Engineer: This site mixes charged, polar and greasy side chains across helices and loops, so an antibody has to bury the greasy ones without stranding the rest. The target is a rhodanese domain-containing protein from Candidatus Magasanikbacteria, possibly just one domain of it.

Target: MQSKDFTLIDVHIPEQFYIVGTDKFIPYNTIDQRLTDLPSDKNAKIILYCRSGSMSKIATQTLADLGYNNVYD

Starting Fv, numbered sequentially along each chain: VH: EVQLVESGGGLVQPKGSLKLSCATSGFTFSKSVLHWVRQAPGKDLEWVARILRKLVDYATYYAASVKDRITISRDDSQSMLYLEMNSLRSEDTAMYYCVRVEYSPENPRPIFWGQGTTLTVSS VL: EIQMTQTTSSLSASLGDRVTISCRASQDIRSHLNWYQQQPDGAVKLLIYYSDVLQSGVPSRFSGSGSGTDYSLTITNLEQEDIATYFCQQTKGMPYTFGGGTKLEIK

In silico complex, binder last:
């Protein structure tokens, strides 16, 4: 990975093995309490993942509600 | 059992003021984001306002159509949501719904609507 | 502000049918879309959030799909209780605008 333009966050609970390139682990249901762990730029690209899907969708909507404009699951 | 019960609606003169209430129970109020949504007779649903949790300083957001005339507020100790409306206009005539949003694995119904309360602004 | 369009304002179908209700956004909303059912008496409940996640307690005959600007709600095996108006809502950005609704009638 020569240059990376996104922050990759594992939001799965219970904690799981991270995929290559994972920057942080933040439980999906606490992400609104952990904003200091996110890029300060609200337009920064953030990718959230989990093993089975619904946790990342929940966290993605939570961040959209808080003004993060460039979040993907 | 989740309950949201709106009250405080009624008939008001133009330029008047009214405060709507939403009494809630059956969930942890402080973990929820709260909204007001309205529907004028025969019209589409319109989102009005949102208030966030204490952890993000109860940040508030308003639709442009109501900004500067409306204040959303909450009392976590009493599990109450409020909408204070001033300078009422005929286009504010609507059914007003209280809406609770809480995404979590312990909440099988993350979005729950109250039954609504009717505000009528005399023409 | 993001505009939501439901081109079909009313729709008639028979019990047991499959229907699809469409919703289009004026810009990419990245699946930040909810579907609501409004009963004739005005009661509203969530069916689907984040375009395709079924709320607990909603029958599996309801499903959502779509991406980008184009989204759909599909109802299979229509039942009498499905007589209602169906609204989409985007939650990508404020104000969280609603579609104009699609009224479903059983013929």
């Amino acid at each position: 990975m020569q240059s990376k333009d996104f922050t990759l966050i594992d939001v799965h609970i219970p904690e799981q093995f991270y995929i290559v390139g994972t920057d942080k682990f933040i439980p999906y249901n606490t992400i609104d309490q952990r904003l200091t762990d996110l890029p300060s730029d609200k337009n920064a690209k953030i990718i959230l993942y989990c093993r089975s899907g619904s946790m990342s969708k929940i966290a993605t909507q939570t961040l959209a509600d808080l003004g993060y404009n460039n979040v993907y699951d | 059992e989740v309950q949201l019960v709106e009250s405080g609606g009624g008939l008001v003169q133009p330029k008047g003021s009214l405060k709507l209430s939403c009494a809630t129970s059956g969930f942890t109020f402080s973990k929820s984001v709260l909204h007001w949504v309205r529907q004028a007779p025969g019209k589409d649903l319109e989102w009005v306002a949102r208030i966030l949790r204490k952890l993000v300083d109860y940040a508030t957001y308003y639709a442009a159509s109501v900004k500067d005339r409306i204040t959303i507020s909450r009392d976590d100790s009493q599990s109450m949501l409020y909408l204070e409306m001033n300078s009422l206009r005929s286009e504010d005539t609507a059914m007003y719904y209280c809406v609770r949003v809480e995404y979590s694995p312990e909440n099988p119904r993350p979005i729950f609507w109250g039954q609504g309360t009717t505000l009528t602004v005399s023409s | 502000e993001i505009q939501m369009t439901q081109t079909t304002s009313s729709l008639s179908a028979s019990l047991g049918d499959r229907v699809t209700i469409s919703c289009r956004a004026s810009q990419d909303i990245r699946s930040h879309l909810n579907w609501y059912q409004q009963q004739p008496d005005g009661a509203v409940k969530l069916l689907i959030y984040y375009s395709d996640v079924l709320q607990s307690g909603v029958p599996s005959r309801f499903s959502g799909s779509g991406s980008g600007t184009d989204y759909s709600l599909t109802i299979t095996n229509l039942e009498q209780e499905d007589i209602a108006t169906y609204f989409c809502q985007q939650t990508k950005g404020m104000p969280y605008t609603f579609g104009g609704g699609t009224k479903l009638e059983i013929k």

Analyst: Every structure and binding outcome here comes from a predictive model, with nothing measured. The starting design, our first incumbent, has no dependable pose.

Engineer: Is light-chain Thr91Tyr, in CDR-L3, an improvement?

Analyst: No, predicted binding drops. The ring adds bulk, but neither version docks convincingly, so contacts cannot say why. The incumbent stays.

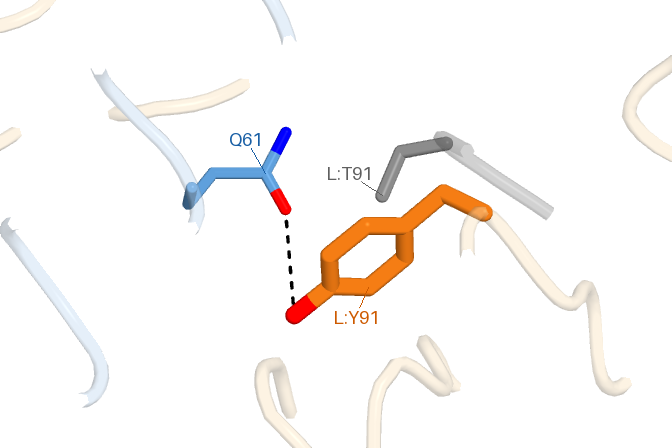
Light-chain Thr91Tyr with target Gln61, showing the old side chain in gray, the new in orange and the target in blue. These views use one predicted model apiece and draw its polar contacts as dashes; only those that persist from model to model count as bonds in the text.

Engineer: With light-chain Arg30Asn in CDR-L1 as the only difference, would binding remain the same?

Analyst: No, it is predicted to decrease. A positive charge goes, but the pose is still uncertain and the cause unclear. Arginine stays.

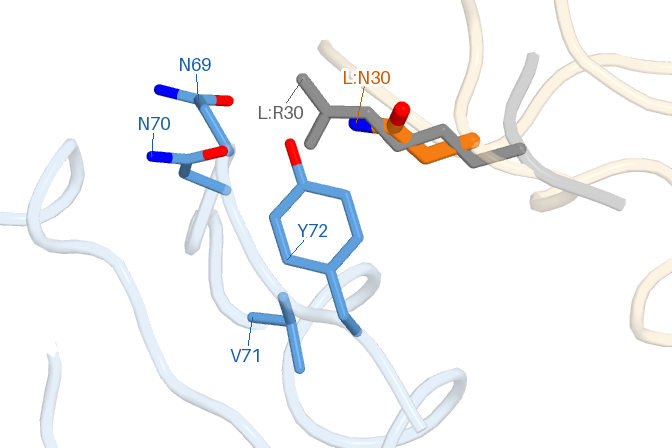
Light-chain Arg30Asn with target Asn69, Asn70, Val71 and Tyr72.

Engineer: What would you anticipate from light-chain Val53Thr, in CDR-L2?

Analyst: Essentially no predicted change. Threonine resembles valine in shape and only grazes target Lys57, so it is not adopted.

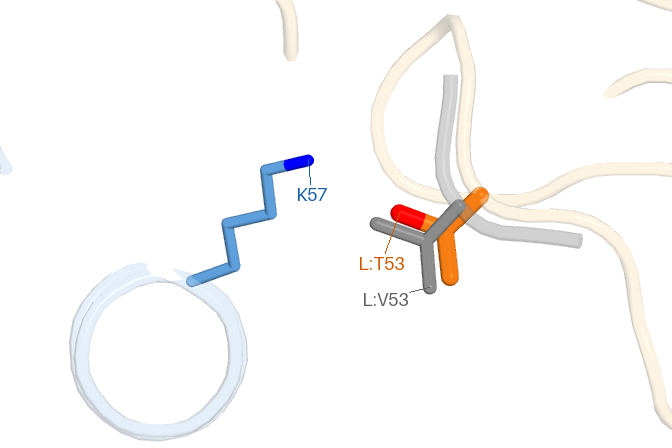
Light-chain Val53Thr with target Lys57.

Engineer: Suppose the next step is light-chain Tyr96Leu, in CDR-L3. What happens?

Analyst: Probably little, by the prediction. No reliable pose emerges with either side chain, and tyrosine remains.

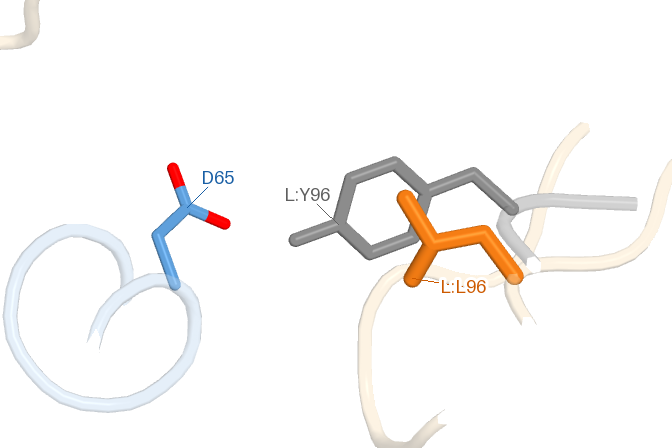
Light-chain Tyr96Leu with target Asp65.

Engineer: True or false: heavy-chain Leu55Ile, in CDR-H2, costs some binding.

Analyst: False; predicted binding is retained. One greasy isomer replaces another, the docking stays unresolved, and the incumbent stands.

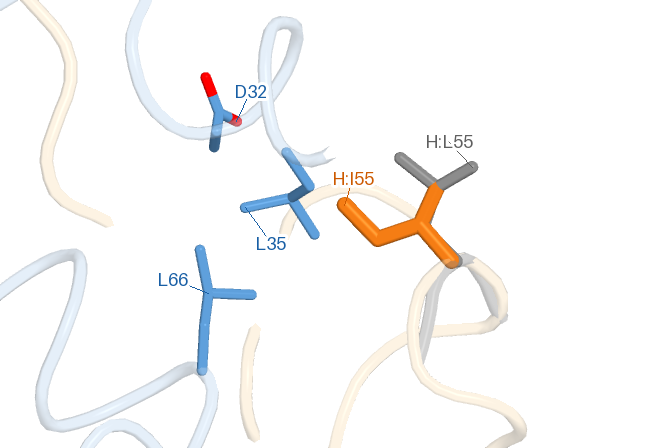
Heavy-chain Leu55Ile with target Asp32, Leu35 and Leu66, the old binder overlaid on the new pose.

Engineer: Does heavy-chain Tyr103Gly, in CDR-H3, weaken or strengthen binding?

Analyst: It weakens predicted binding and is dropped. Glycine removes a ring and may loosen the loop, though no trustworthy pose supports that explanation.

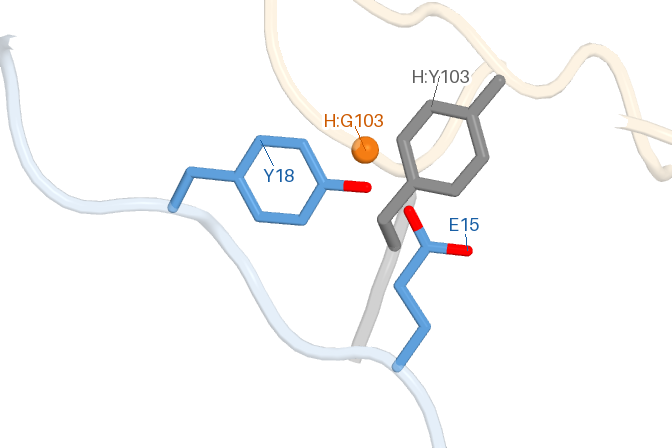
Heavy-chain Tyr103Gly with target Glu15 and Tyr18, the old binder overlaid on the new pose.

Engineer: Do light-chain Tyr49Arg, in the framework, Val53Glu and Thr91Ile together improve on the incumbent?

Analyst: No, they are a predicted setback, and all are discarded. Two charges arrive and two hydroxyls leave, but with no settled pose I cannot single out a cause.

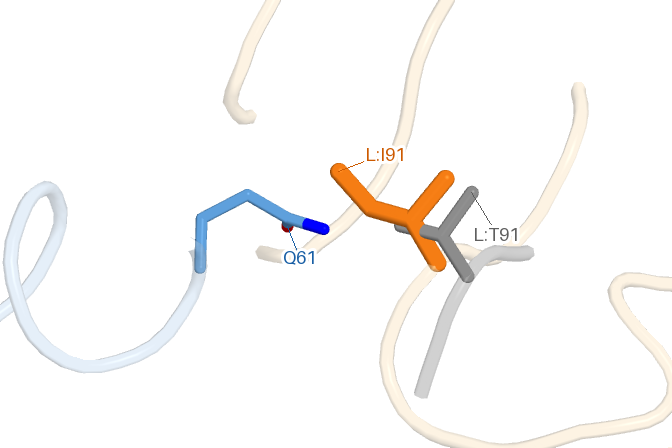
Light-chain Thr91Ile with target Gln61, the old binder overlaid on the new pose.

Engineer: If only heavy-chain Val56Tyr, in CDR-H2, were changed, would binding hold steady?

Analyst: No, it is predicted to increase, and this becomes the incumbent. The valine version has no clear pose. Tyrosine hydrogen-bonds to the backbone of target Asp32 and lies against that residue, Leu35 and Leu66. A ring that covers leucines while satisfying a backbone group plausibly anchors the loop.

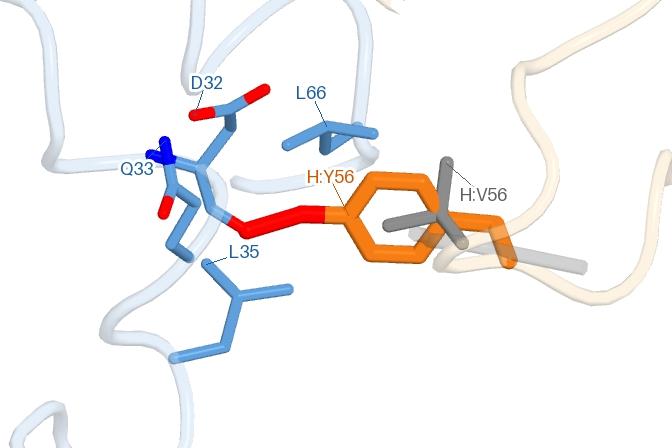
Heavy-chain Val56Tyr with target Asp32, Gln33, Leu35 and Leu66.

Engineer: What do you expect from heavy-chain Arg53Tyr, in the same loop?

Analyst: A predicted improvement, which is carried forward. Arginine forms a salt bridge with target Asp32. Tyrosine instead hydrogen-bonds to Asp32's side chain and backbone and to Gln33, and rests on Leu66, so it may suit this half-polar, half-greasy patch better.

Other contacts shift too. Heavy-chain Lys31 meets target Gln33, heavy-chain Leu55 meets target Leu35, and heavy-chain Tyr103 bonds to target Asp65. Heavy-chain Arg50 and light-chain Arg30 lose their bonds to the target backbone.

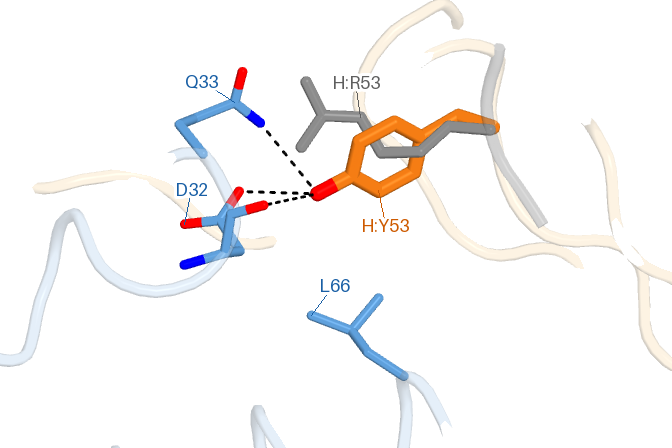
Heavy-chain Arg53Tyr with target Asp32, Gln33 and Leu66, the old binder overlaid on the new pose.

Engineer: Suppose heavy-chain Lys31Tyr and Val33Ser, in CDR-H1, come with Leu52Ile, in CDR-H2. What then?

Analyst: Modelled binding weakens, so the incumbent stays. Positions 31 and 52 still touch target Gln33 and Leu66 respectively, while serine gives up valine's faint contact with Leu66. Heavy-chain Arg50 regains its backbone bond, but heavy-chain Tyr53 loses two hydrogen bonds and its Leu66 contact. That disturbance may be the cost, though no single edit can be blamed.

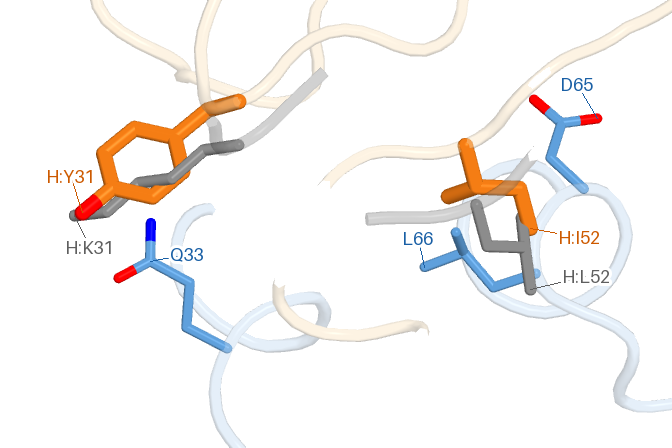
Heavy-chain Leu52Ile and Lys31Tyr with target Gln33, Asp65 and Leu66.

Engineer: True or false: heavy-chain Tyr103Thr gives up some binding.

Analyst: True in the prediction, so it is rejected. Tyrosine spans target Asp32, Thr62 and Asp65 and bonds to the last, whereas threonine touches only Leu66. Heavy-chain Val101 picks up target Asp65, but heavy-chain Tyr53 loses a bond to target Asp32. Like glycine, threonine seems too small here.

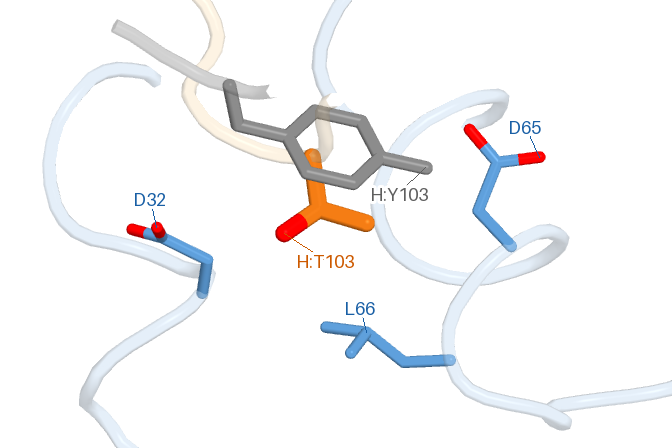
Heavy-chain Tyr103Thr with target Asp32, Asp65 and Leu66, the old binder overlaid on the new pose.

Engineer: Does light-chain His32Leu, in CDR-L1, strengthen or weaken binding?

Analyst: It weakens predicted binding sharply, and histidine stays. Histidine sits against target Thr60 and hydrogen-bonds to Gln61; with leucine, the pose as a whole becomes unreliable. Leucine's side chain cannot make that bond, which suggests this spot needs a polar partner.

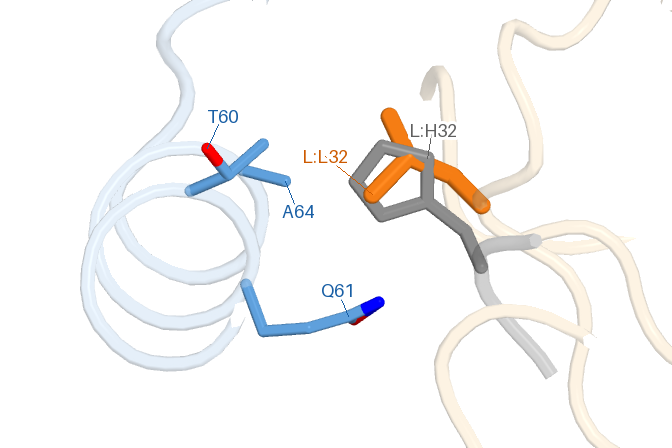
Light-chain His32Leu with target Thr60, Gln61 and Ala64.

Engineer: Is light-chain Asp52Ile, in CDR-L2, an improvement?

Analyst: No, it is predicted to be on par and is not kept. A salt bridge with target Lys57 gives way to nonpolar contact with the same lysine. Light-chain Thr91 and Tyr96 each lose a bond, to target Gln61 and Asp65 respectively. Packing may compensate, and the salt bridge looks dispensable.

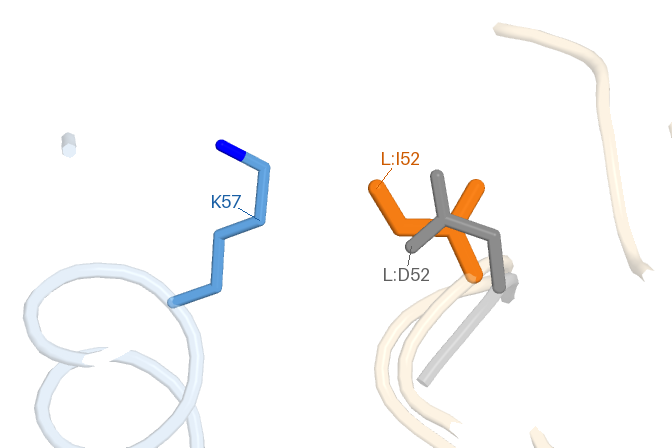
Light-chain Asp52Ile with target Lys57.

Engineer: With heavy-chain Lys31Tyr and Tyr103Asn plus light-chain Asp52Val, would binding stay the same?

Analyst: No, it is predicted to fall steeply, so none is kept. The old residues touch target Gln33, the patch around Asp65, and Lys57, while the variant has no credible pose. Losing the ring at 103 fits the earlier declines, but these edits cannot be separated.

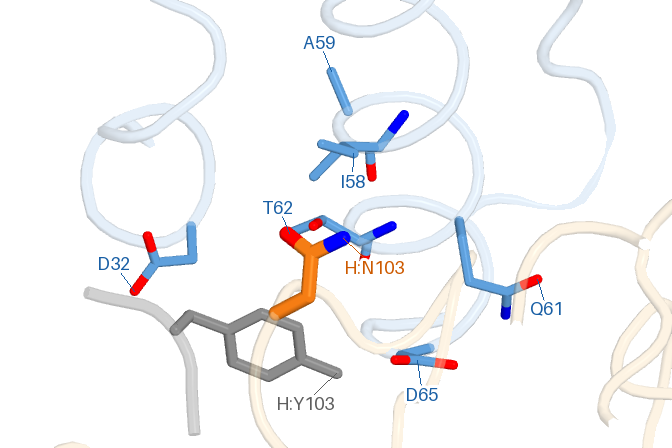
Heavy-chain Tyr103Asn with target Asp32, Ile58, Ala59, Gln61, Thr62 and Asp65, the variant overlaid on the earlier pose.

Engineer: What would you anticipate from heavy-chain Tyr103Phe with light-chain Arg30His and Met94Tyr?

Analyst: A predicted improvement, and all three enter the incumbent. Phenylalanine loses tyrosine's bond to target Asp65 but keeps its packing and adds Leu66. Histidine rests on target Tyr72, as arginine does. In CDR-L3, methionine has no consistent contact, whereas Tyr94 lies against target Asp65 and bonds to its backbone. Light-chain Tyr96 also gains a bond to that backbone. The credit belongs to the group.

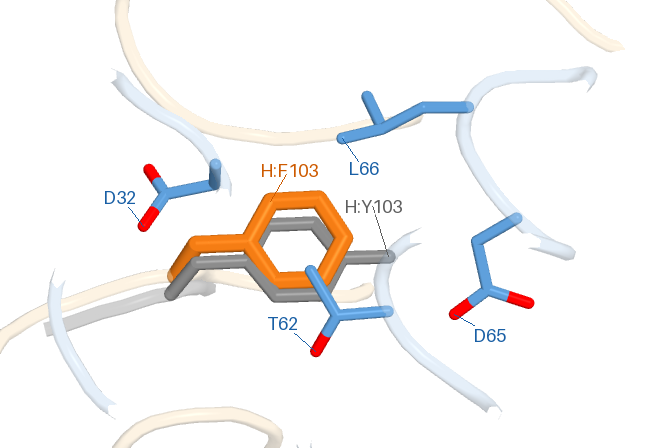
Heavy-chain Tyr103Phe with target Asp32, Thr62, Asp65 and Leu66.

Engineer: Suppose heavy-chain Leu52Ile comes with light-chain Tyr49Asn and Tyr50Arg. What happens?

Analyst: Probably little change in modelled binding, so the incumbent holds. Isoleucine keeps the contact with target Leu66, and asparagine lets go of Ile58. Arg50, in CDR-L2, touches target Lys57 and Ile58, giving up tyrosine's contact with Thr60 and bond to Asp73.

The Lys57 salt bridge also goes, as do heavy-chain Lys31's contact and one heavy-chain Tyr53 bond. Meanwhile heavy-chain Tyr56 reaches target Lys42 and Tyr68, and light-chain Lys92 bonds to the backbone of target Val71. Gains and losses appear to cancel.

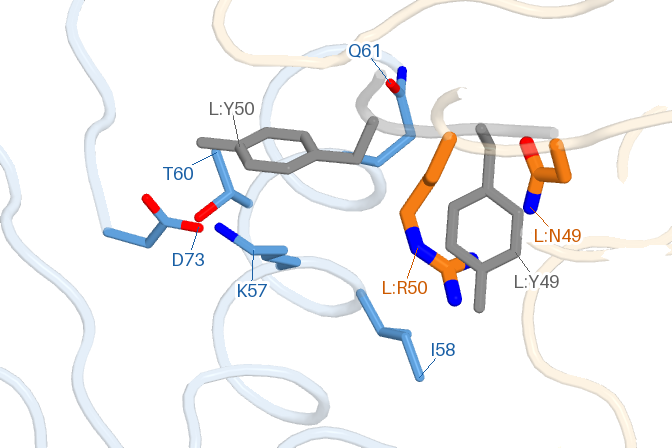
Light-chain Tyr50Arg and Tyr49Asn with target Lys57, Ile58, Thr60, Gln61 and Asp73.

Engineer: True or false: light-chain Tyr94Asn costs binding.

Analyst: True, predicted binding declines, and tyrosine stays. Asparagine keeps neither the packing on target Asp65 nor the backbone bond. Heavy-chain Arg50 takes up that backbone, but heavy-chain Phe103 loses Asp65, and light-chain Tyr96 loses its bonds to the backbone of target Ala64 and Asp65. The ring's reach seems to support its neighbours too.

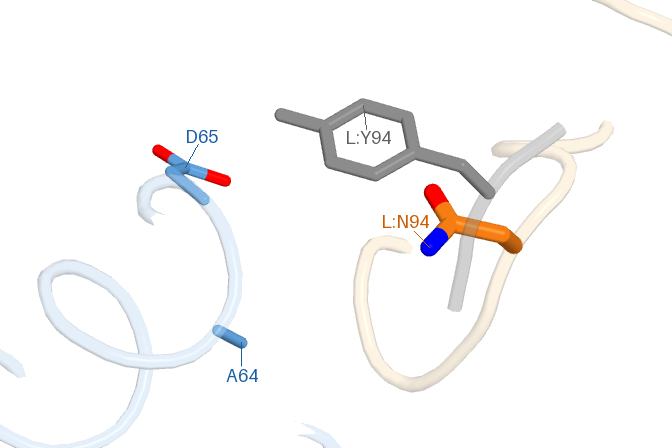
Light-chain Tyr94Asn with target Ala64 and Asp65.

Engineer: Which design comes out best?

Analyst: The one carrying heavy-chain Arg53Tyr, Val56Tyr and Tyr103Phe with light-chain Arg30His and Met94Tyr. Its predicted binding is far better than the start's, although confidence in the interface is only moderate.

Its sequence: VH: EVQLVESGGGLVQPKGSLKLSCATSGFTFSKSVLHWVRQAPGKDLEWVARILYKLYDYATYYAASVKDRITISRDDSQSMLYLEMNSLRSEDTAMYYCVRVEFSPENPRPIFWGQGTTLTVSS VL: EIQMTQTTSSLSASLGDRVTISCRASQDIHSHLNWYQQQPDGAVKLLIYYSDVLQSGVPSRFSGSGSGTDYSLTITNLEQEDIATYFCQQTKGYPYTFGGGTKLEIK

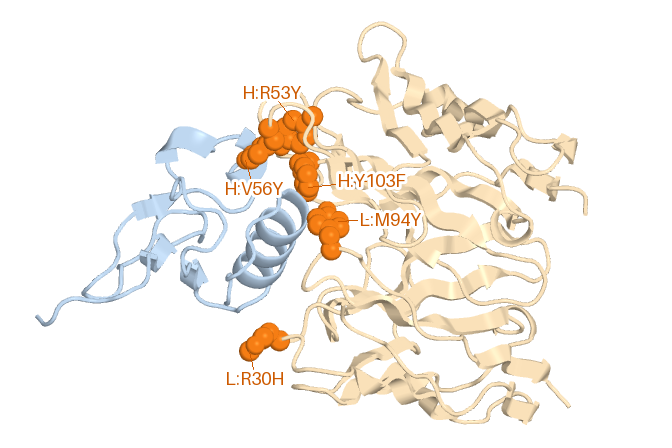
The final complex, target pale blue and binder pale orange, with side chains that differ from the start as orange spheres.

Engineer: So what does this target want from a binder?

Analyst: The predictions favor aromatic rings, many of which also hydrogen-bond. Heavy-chain Tyr53 and Tyr56 bond to target Asp32 and together cover Leu35 and Leu66, helped by heavy-chain Leu52 and Leu55. Heavy-chain 103 wants a ring across target Asp32, Thr62 and Asp65, and its hydroxyl appears optional.

Target Asp65 is a hub, held by light-chain Tyr94 and Tyr96 and a salt bridge from heavy-chain Arg109. Target Gln61 takes hydrogen bonds from light-chain His32 and Thr91. The light-chain contacts around target Lys57 look more forgiving.

The predictions argue against small side chains at heavy-chain 103, asparagine at light-chain 94, and leucine in place of light-chain His32. Nor do they favor preserving a salt bridge for its own sake when a tyrosine can both bond and pack.